# Designing a minibinder against a Brevibacillus endonuclease domain-containing protein

The target was an endonuclease domain-containing protein from Brevibacillus.

Target sequence: MSHNRFDIERYKEMALNLLSKLDDKVREELEVILTDAAYLHVMEISKCESPIESILLMWLRHYFQAREQEYKQWDNFPLITIEPQRTVERGKKKYRIDIALDCSFKGKKHSFAIECDGHNFHEKTKEQAARDKQRDRDLQSMEYRVLRFTGSEIWDRPSKCAYDALKIVEKITGIHDEEIAYLQKIYPDNNW

Starting binder sequence: MDRRIEQLFKIGGLRLIRVLFRIAKEKGNDSAIDELREIQRKVLRTDDPEEVFEEIFKILDEII

Predicted structure:
Amino acid sequence: MSHNRFDIERYKEMALNLLSKLDDKVREELEVILTDAAYLHVMEISKCESPIESILLMWLRHYFQAREQEYKQWDNFPLITIEPQRTVERGKKKYRIDIALDCSFKGKKHSFAIECDGHNFHEKTKEQAARDKQRDRDLQSMEYRVLRFTGSEIWDRPSKCAYDALKIVEKITGIHDEEIAYLQKIYPDNNW
Amino acid sequence: MDRRIEQLFKIGGLRLIRVLFRIAKEKGNDSAIDELREIQRKVLRTDDPEEVFEEIFKILDEII
Repeated sequence: MSHNRFDIERYKEMALNLLSKLDDKVREELEVILTDAAYLHVMEISKCESPIESILLMWLRHYFQAREQEYKQWDNFPLITIEPQRTVERGKKKYRIDIALDCSFKGKKHSFAIECDGHNFHEKTKEQAARDKQRDRDLQSMEYRVLRFTGSEIWDRPSKCAYDALKIVEKITGIHDEEIAYLQKIYPDNNW
Repeated sequence: MDRRIEQLFKIGGLRLIRVLFRIAKEKGNDSAIDELREIQRKVLRTDDPEEVFEEIFKILDEII
């Protein structure tokens, strides 16, 4: 609770102040759009360990929510869930995945561990680097595909990080191939 | 400013732009569609999302 508290009331105050420059009718419509976006993210942001993780989660949910609208049009659409701070166990070791993504598609389940390196620092010691690599191997042995982003790339270009993750997930799971097949079926004269 | 708040404004802006795309397409307003594409690219790269909102507001007035 206290590690990554997000003050939604401060966001609402800032949004309303920005919108105060518009007439009442237009302002009301934009207020709903802006506050609904914040509401959707707040329930999950408070579960994240760090601001970096929160930012990546926001953009992941944004891109996958947009894709879900397209997926629903397909005969075989994937079911994707995104969960911050998932605990997994291997033997006596417990690991907490920053952002876990599951995909069920065409009868197959795929699991991804989306990991954020250091919200304040990169890994600085050889010992820490070795522990992170062992953790990655342990997660992979539990059939997680590990996607790792640095705190600096997330801080600097968070939308790109999330979009890259989306592309990787869609490629590995076969969603990309299914989209191509669907588009070829609908637009057979196009160059796919 | 809290970086998370900045990102929430960017995401909200993209959601509003999507709605404006739909309205502009329904009305056949190609000029607004082109402006929305330009602003959509700006939202992702901006350090100041509030400035982008002023541009969105102009297009909103044009369409409405």

All structures and outcomes below were computed, and no affinity was measured.

## Binder helices 2 and 3 and the ends of helix 1

Trial 1 made the swaps L44→E and F53→Y in the starting binder, the initial baseline. L44 had rested on target W59, while F53 had grazed target L34. The variant's predicted affinity fell far below the baseline's. Y53 met target Y11, but E44 made no lasting contact, and binder R4, L8 and R15 lost some packing. Putting polar groups at two hydrophobic positions may have disturbed how the helices sat together.

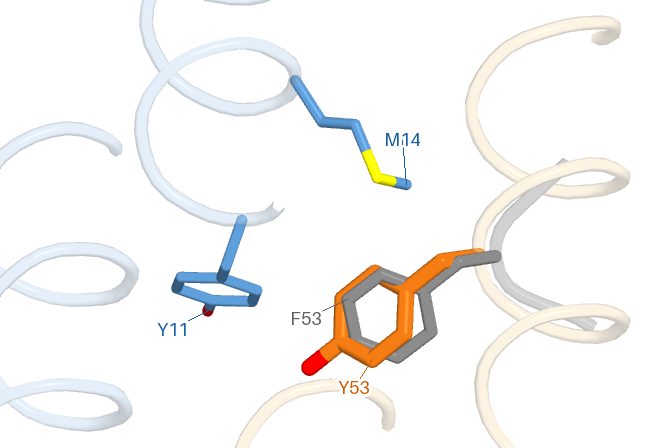
F53→Y near target Y11 and M14, with the old binder laid onto the new pose; in the close-ups, old side chains are gray, new ones orange and target residues blue. In every panel, a dashed line is a polar contact in that particular model; a bond that most other predictions lack is treated as absent in the text.

Trial 2 combined R18→N and F57→Y. Binder R18 had brushed target H62 and A66, and F57 had no stable partner on the target. Here the swaps lowered predicted binding sharply. The variant could not be placed reliably, so contacts offered no explanation.

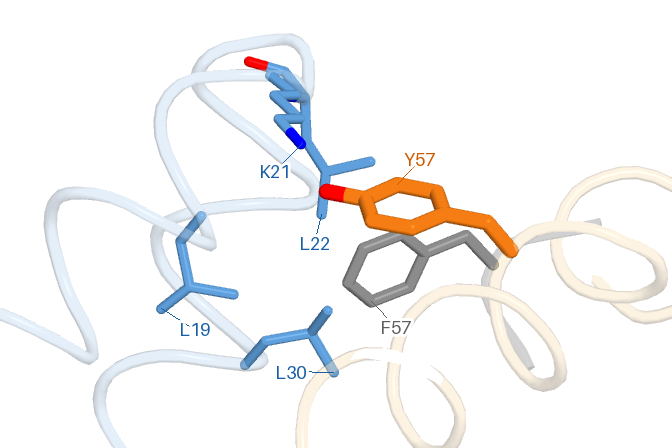
F57→Y near target L19, K21, L22 and L30, with the variant laid onto the earlier design's pose.

Trial 3 introduced D2→F and R3→F. Binder D2 had skimmed target F6, while R3 lay against target I55 and W155 and hydrogen-bonded to the W155 backbone. When the pair was modeled, the complex was greatly destabilized, and its arrangement was uncertain. Phenylalanine's side chain cannot donate that hydrogen bond, which may have contributed.

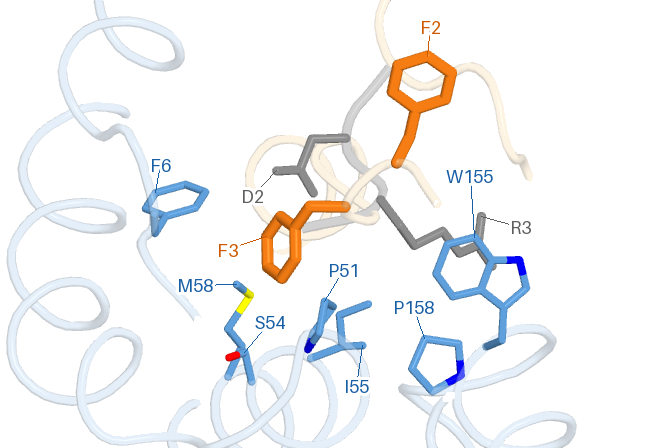
R3→F and D2→F near target F6, I55 and W155, with the variant laid onto the earlier design's pose.

Trial 4 paired R4→M with V19→R. Binder R4 had lain across target F6, P51, S54, I55 and M58, whereas V19 had no persistent contact. The swaps seemed favorable to predicted binding, and this variant became the baseline. M4 kept that packing except at M58, and R19 formed a salt bridge with target E29. An uncharged chain on a largely hydrophobic patch and a new charge pair were both plausible benefits, but their effects could not be separated.

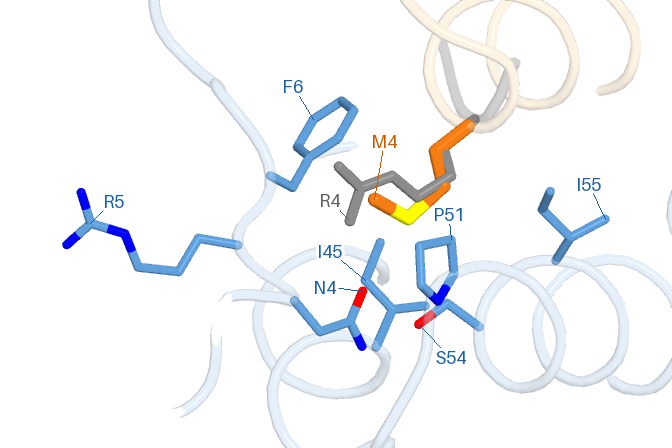
R4→M beside target F6, P51, S54 and I55.

Trial 5 tested E50→R and L60→N in binder helix 3. E50 had leaned on target L18, and L60 had lightly touched target L22, V26 and L30. Under these swaps, predicted affinity held roughly steady, and the baseline was kept. R50 packed against target M14, while N60 just reached target V26. Both positions probably lay at a tolerant edge of the interface.

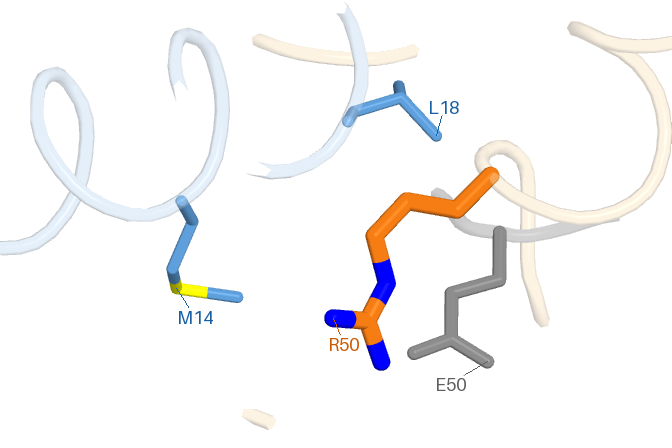
E50→R beside target M14 and L18.

## The target-facing side of binder helix 1

Trial 6 made I11→Q and G12→A. Binder I11 had nestled against target M58, W59 and H62, and G12 had scarcely reached target L34. The predicted outcome, relative to the baseline, was a loss. Q11 kept those neighbors and added a hydrogen bond to the M58 backbone, while A12 packed on L34. The new bond may not have repaid the cost of burying an amide where a branched hydrophobe had fitted.

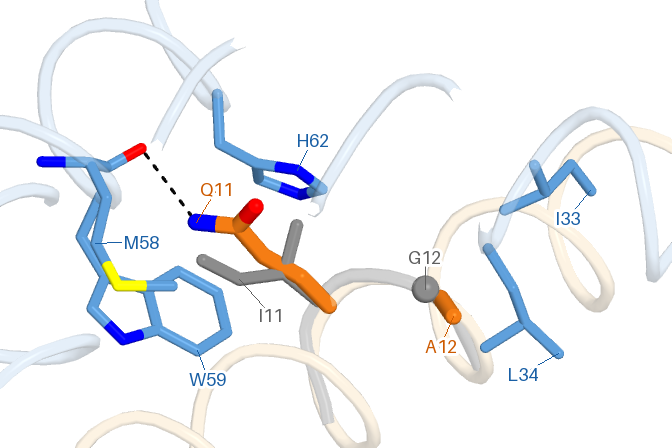
I11→Q and G12→A among target L34, M58, W59 and H62.

Trial 7 combined R3→K and L14→F. Binder R3 had held its site at target I55 and W155, and L14 had lain on target W59. The variant's computed affinity decreased relative to the baseline. K3 preserved the packing and backbone hydrogen bond, and F14 added target H62, although binder R18 left target A66. These contacts did not clearly account for the decline.

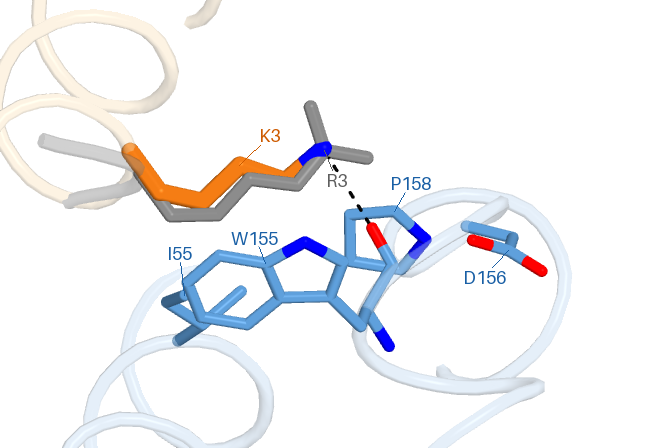
R3→K beside target I55, W155, D156 and P158.

Trial 8 introduced G12→L and R15→E. Binder G12 had made only glancing contact with target L34, and R15 had rested on target A37. Here the swaps raised predicted binding greatly, and the variant became the baseline. L12 packed among target Y11, I33, A37 and A38, while E15 hydrogen-bonded to target H41 and H62. Leucine probably filled hydrophobic space that glycine had left empty, and glutamate offered acceptors to the histidines. Neither swap was tested alone.

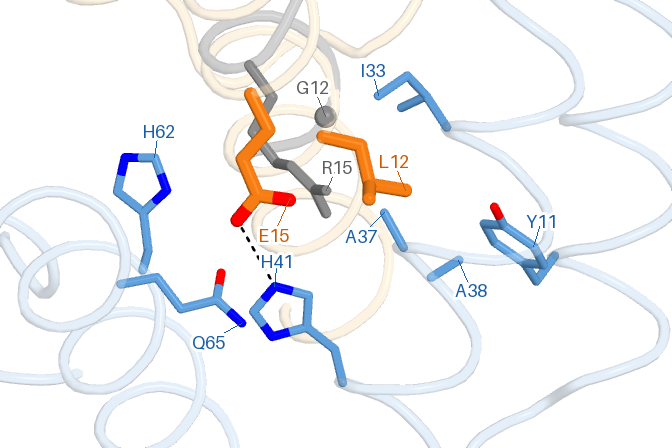
R15→E and G12→L among target Y11, I33, A37, A38, H41 and H62.

Trial 9 tested M4→R and E15→Q. Binder M4 had covered target F6, P51, S54 and I55, and E15 had bonded to target H41 and H62. When these swaps were modeled, the complex was essentially unaffected, and the baseline stayed. R4 kept the packing and hydrogen-bonded to target N4 and the backbone of target R5, while Q15 only brushed the histidines. Either the effects canceled or both positions were forgiving, which would point to binder R19 and L12 as the larger contributors to the earlier gains.

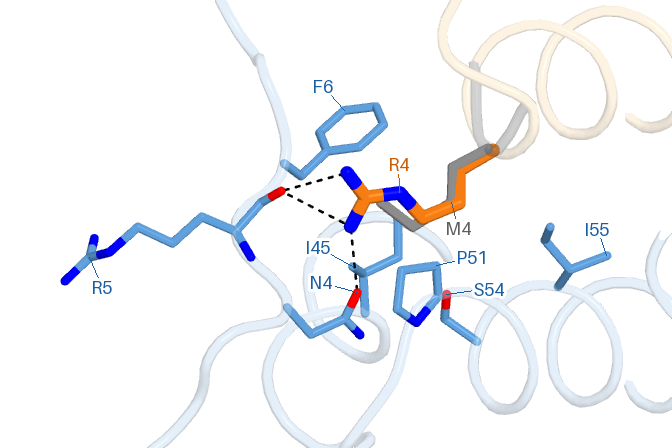
M4→R beside target N4, R5, F6, P51 and I55.

## The binder's N-terminus and the neighboring faces of helices 1 and 3

Trial 10 paired R3→N with L60→H. Binder R3 had bonded to the backbone of target W155, and L60 now lay on target L22 and V26. The pair appeared unfavorable to predicted binding. N3 still touched target I55 and W155 but lacked the hydrogen bond, and H60 shifted to target L30. Asparagine was probably too short to stand in for arginine, though the histidine may have shared the blame.

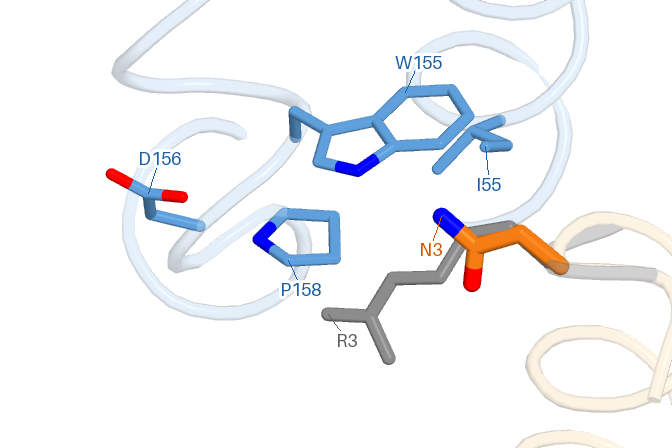
R3→N beside target I55, W155, D156 and P158.

Trial 11 made M1→W and I11→M. Binder M1 had touched target M14, and I11 had sat among target H41, M58, W59 and H62. Under these swaps, predicted affinity went down steeply. W1 moved to target F6, M11 lost H41, and binder R3 slipped off target I55. Together with trial 6, this suggested that position 11 needed isoleucine's compact, branched shape, although the bulky tryptophan could also have displaced the helix.

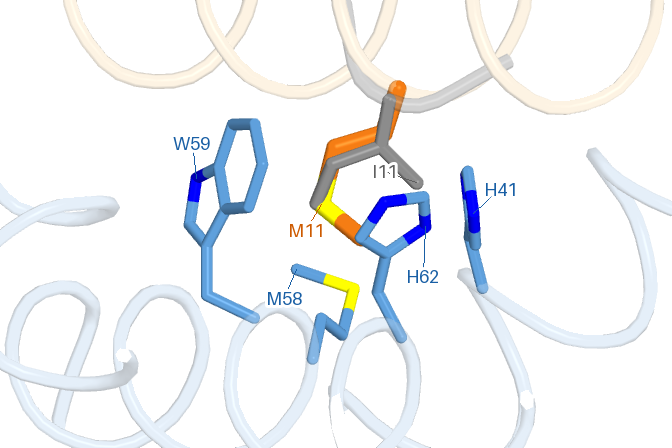
I11→M among target H41, M58, W59 and H62.

Trial 12 combined F9→G and E15→D. Binder F9 had spread over target Y11, M14, A15, L18 and L34, and E15 had bridged target H41 and H62. The computed outcome against the baseline was a large loss. G9 had no steady contact, and the shorter D15 bonded only to H62. Because Q15 had given up the histidine bonds without a net penalty, the likelier cause was glycine, which vacated a hydrophobic patch and tends to weaken helices.

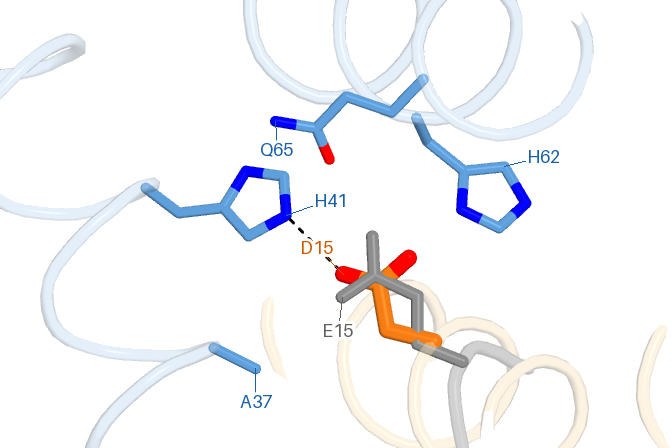
E15→D near target A37, H41, H62 and Q65.

Trial 13 introduced F53→L and D61→N. Binder F53 had packed against target L18 and L30, while D61 sat near the like charge of target D23. The variant's predicted affinity dropped below the baseline's. L53 kept only L18, N61 grazed target D23 and V26, and binder F57 and L60 lost target K21 and L22, respectively. Any relief of charge repulsion was apparently outweighed, perhaps by loss of the aromatic ring.

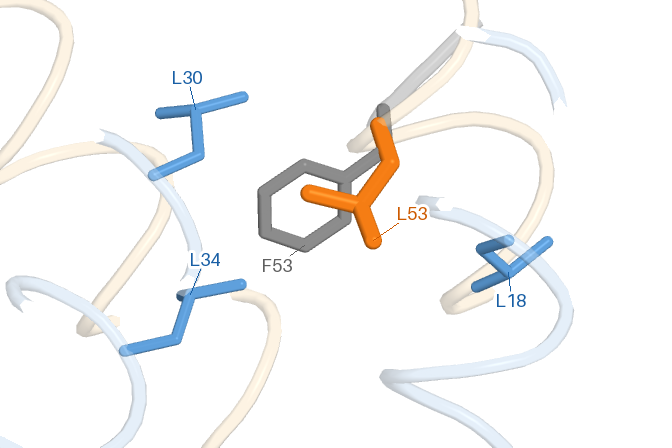
F53→L near target L18, L30 and L34.

Trial 14 tested F9→M and R19→K. Binder F9 had covered the patch around target Y11, M14 and L18, and R19 had paired with target E29. Here the swaps kept predicted binding about level, and the baseline was retained. M9 held Y11, M14 and L18 but released target A15 and L34, while K19 maintained the salt bridge. A sizeable hydrophobe and a positive charge evidently sufficed.

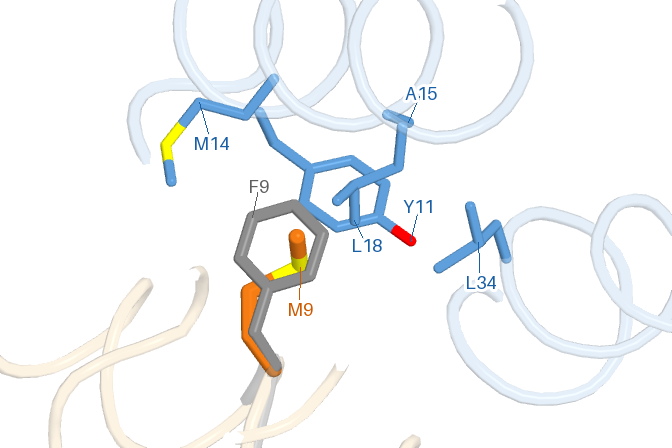
F9→M among target Y11, M14, A15, L18 and L34.

Trial 15 paired R3→I with F53→L. Binder R3 had packed on target I55 and bonded to target W155, and F53 had spanned target L18 and L30. When the pair was modeled, the complex was strongly destabilized. I3 kept its packing without the hydrogen bond, L53 again lost L30, and binder L12 lost target Y11. The steeper fall than in trial 13 implicated position 3, although D61→N was also absent here.

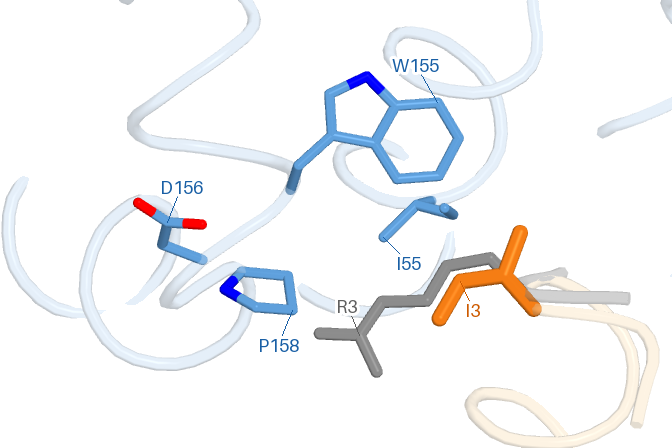
R3→I beside target I55, W155, D156 and P158.

## The whole interface

The best design came from trial 8 and carried R4→M, G12→L, R15→E and V19→R. It was predicted to bind far better than the starting binder, with a confidently modeled interface.

Final binder sequence: MDRMIEQLFKILGLELIRRLFRIAKEKGNDSAIDELREIQRKVLRTDDPEEVFEEIFKILDEII

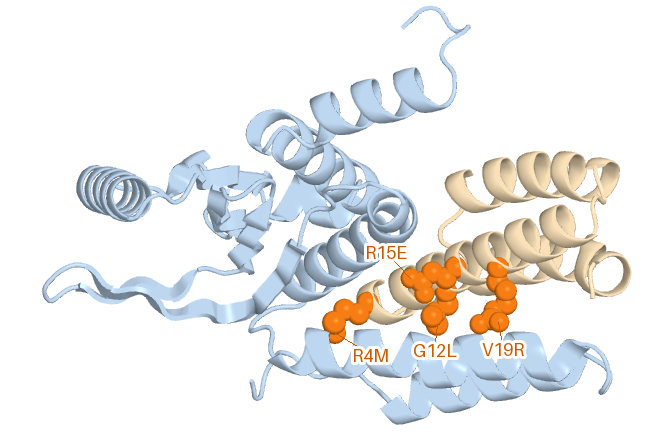
The final complex, with the target pale blue, the binder pale orange and side chains that differ from the start as orange spheres.

The predictions favored a hydrophobic face on binder helix 1: leucine at 12 against target Y11, I33, A37 and A38, isoleucine at 11 against target M58, W59 and H62, and phenylalanine or methionine at 9 over target Y11, M14 and L18. Binder Q7 and L8, never varied, also packed along this face. On helix 3, phenylalanine was preferred at 53, against target L18 and L30.

Around that core, the models favored arginine at binder position 3, reaching the backbone of target W155, and arginine or lysine at 19, opposite target E29. Position 4 accepted methionine or arginine, and position 15 glutamate or glutamine.

The swaps to avoid, on these predictions, were glycine at binder position 9, glutamine or methionine at 11, leucine or tyrosine at 53, and any tested replacement for R3. Since every trial changed two residues, each single-position preference remained an inference.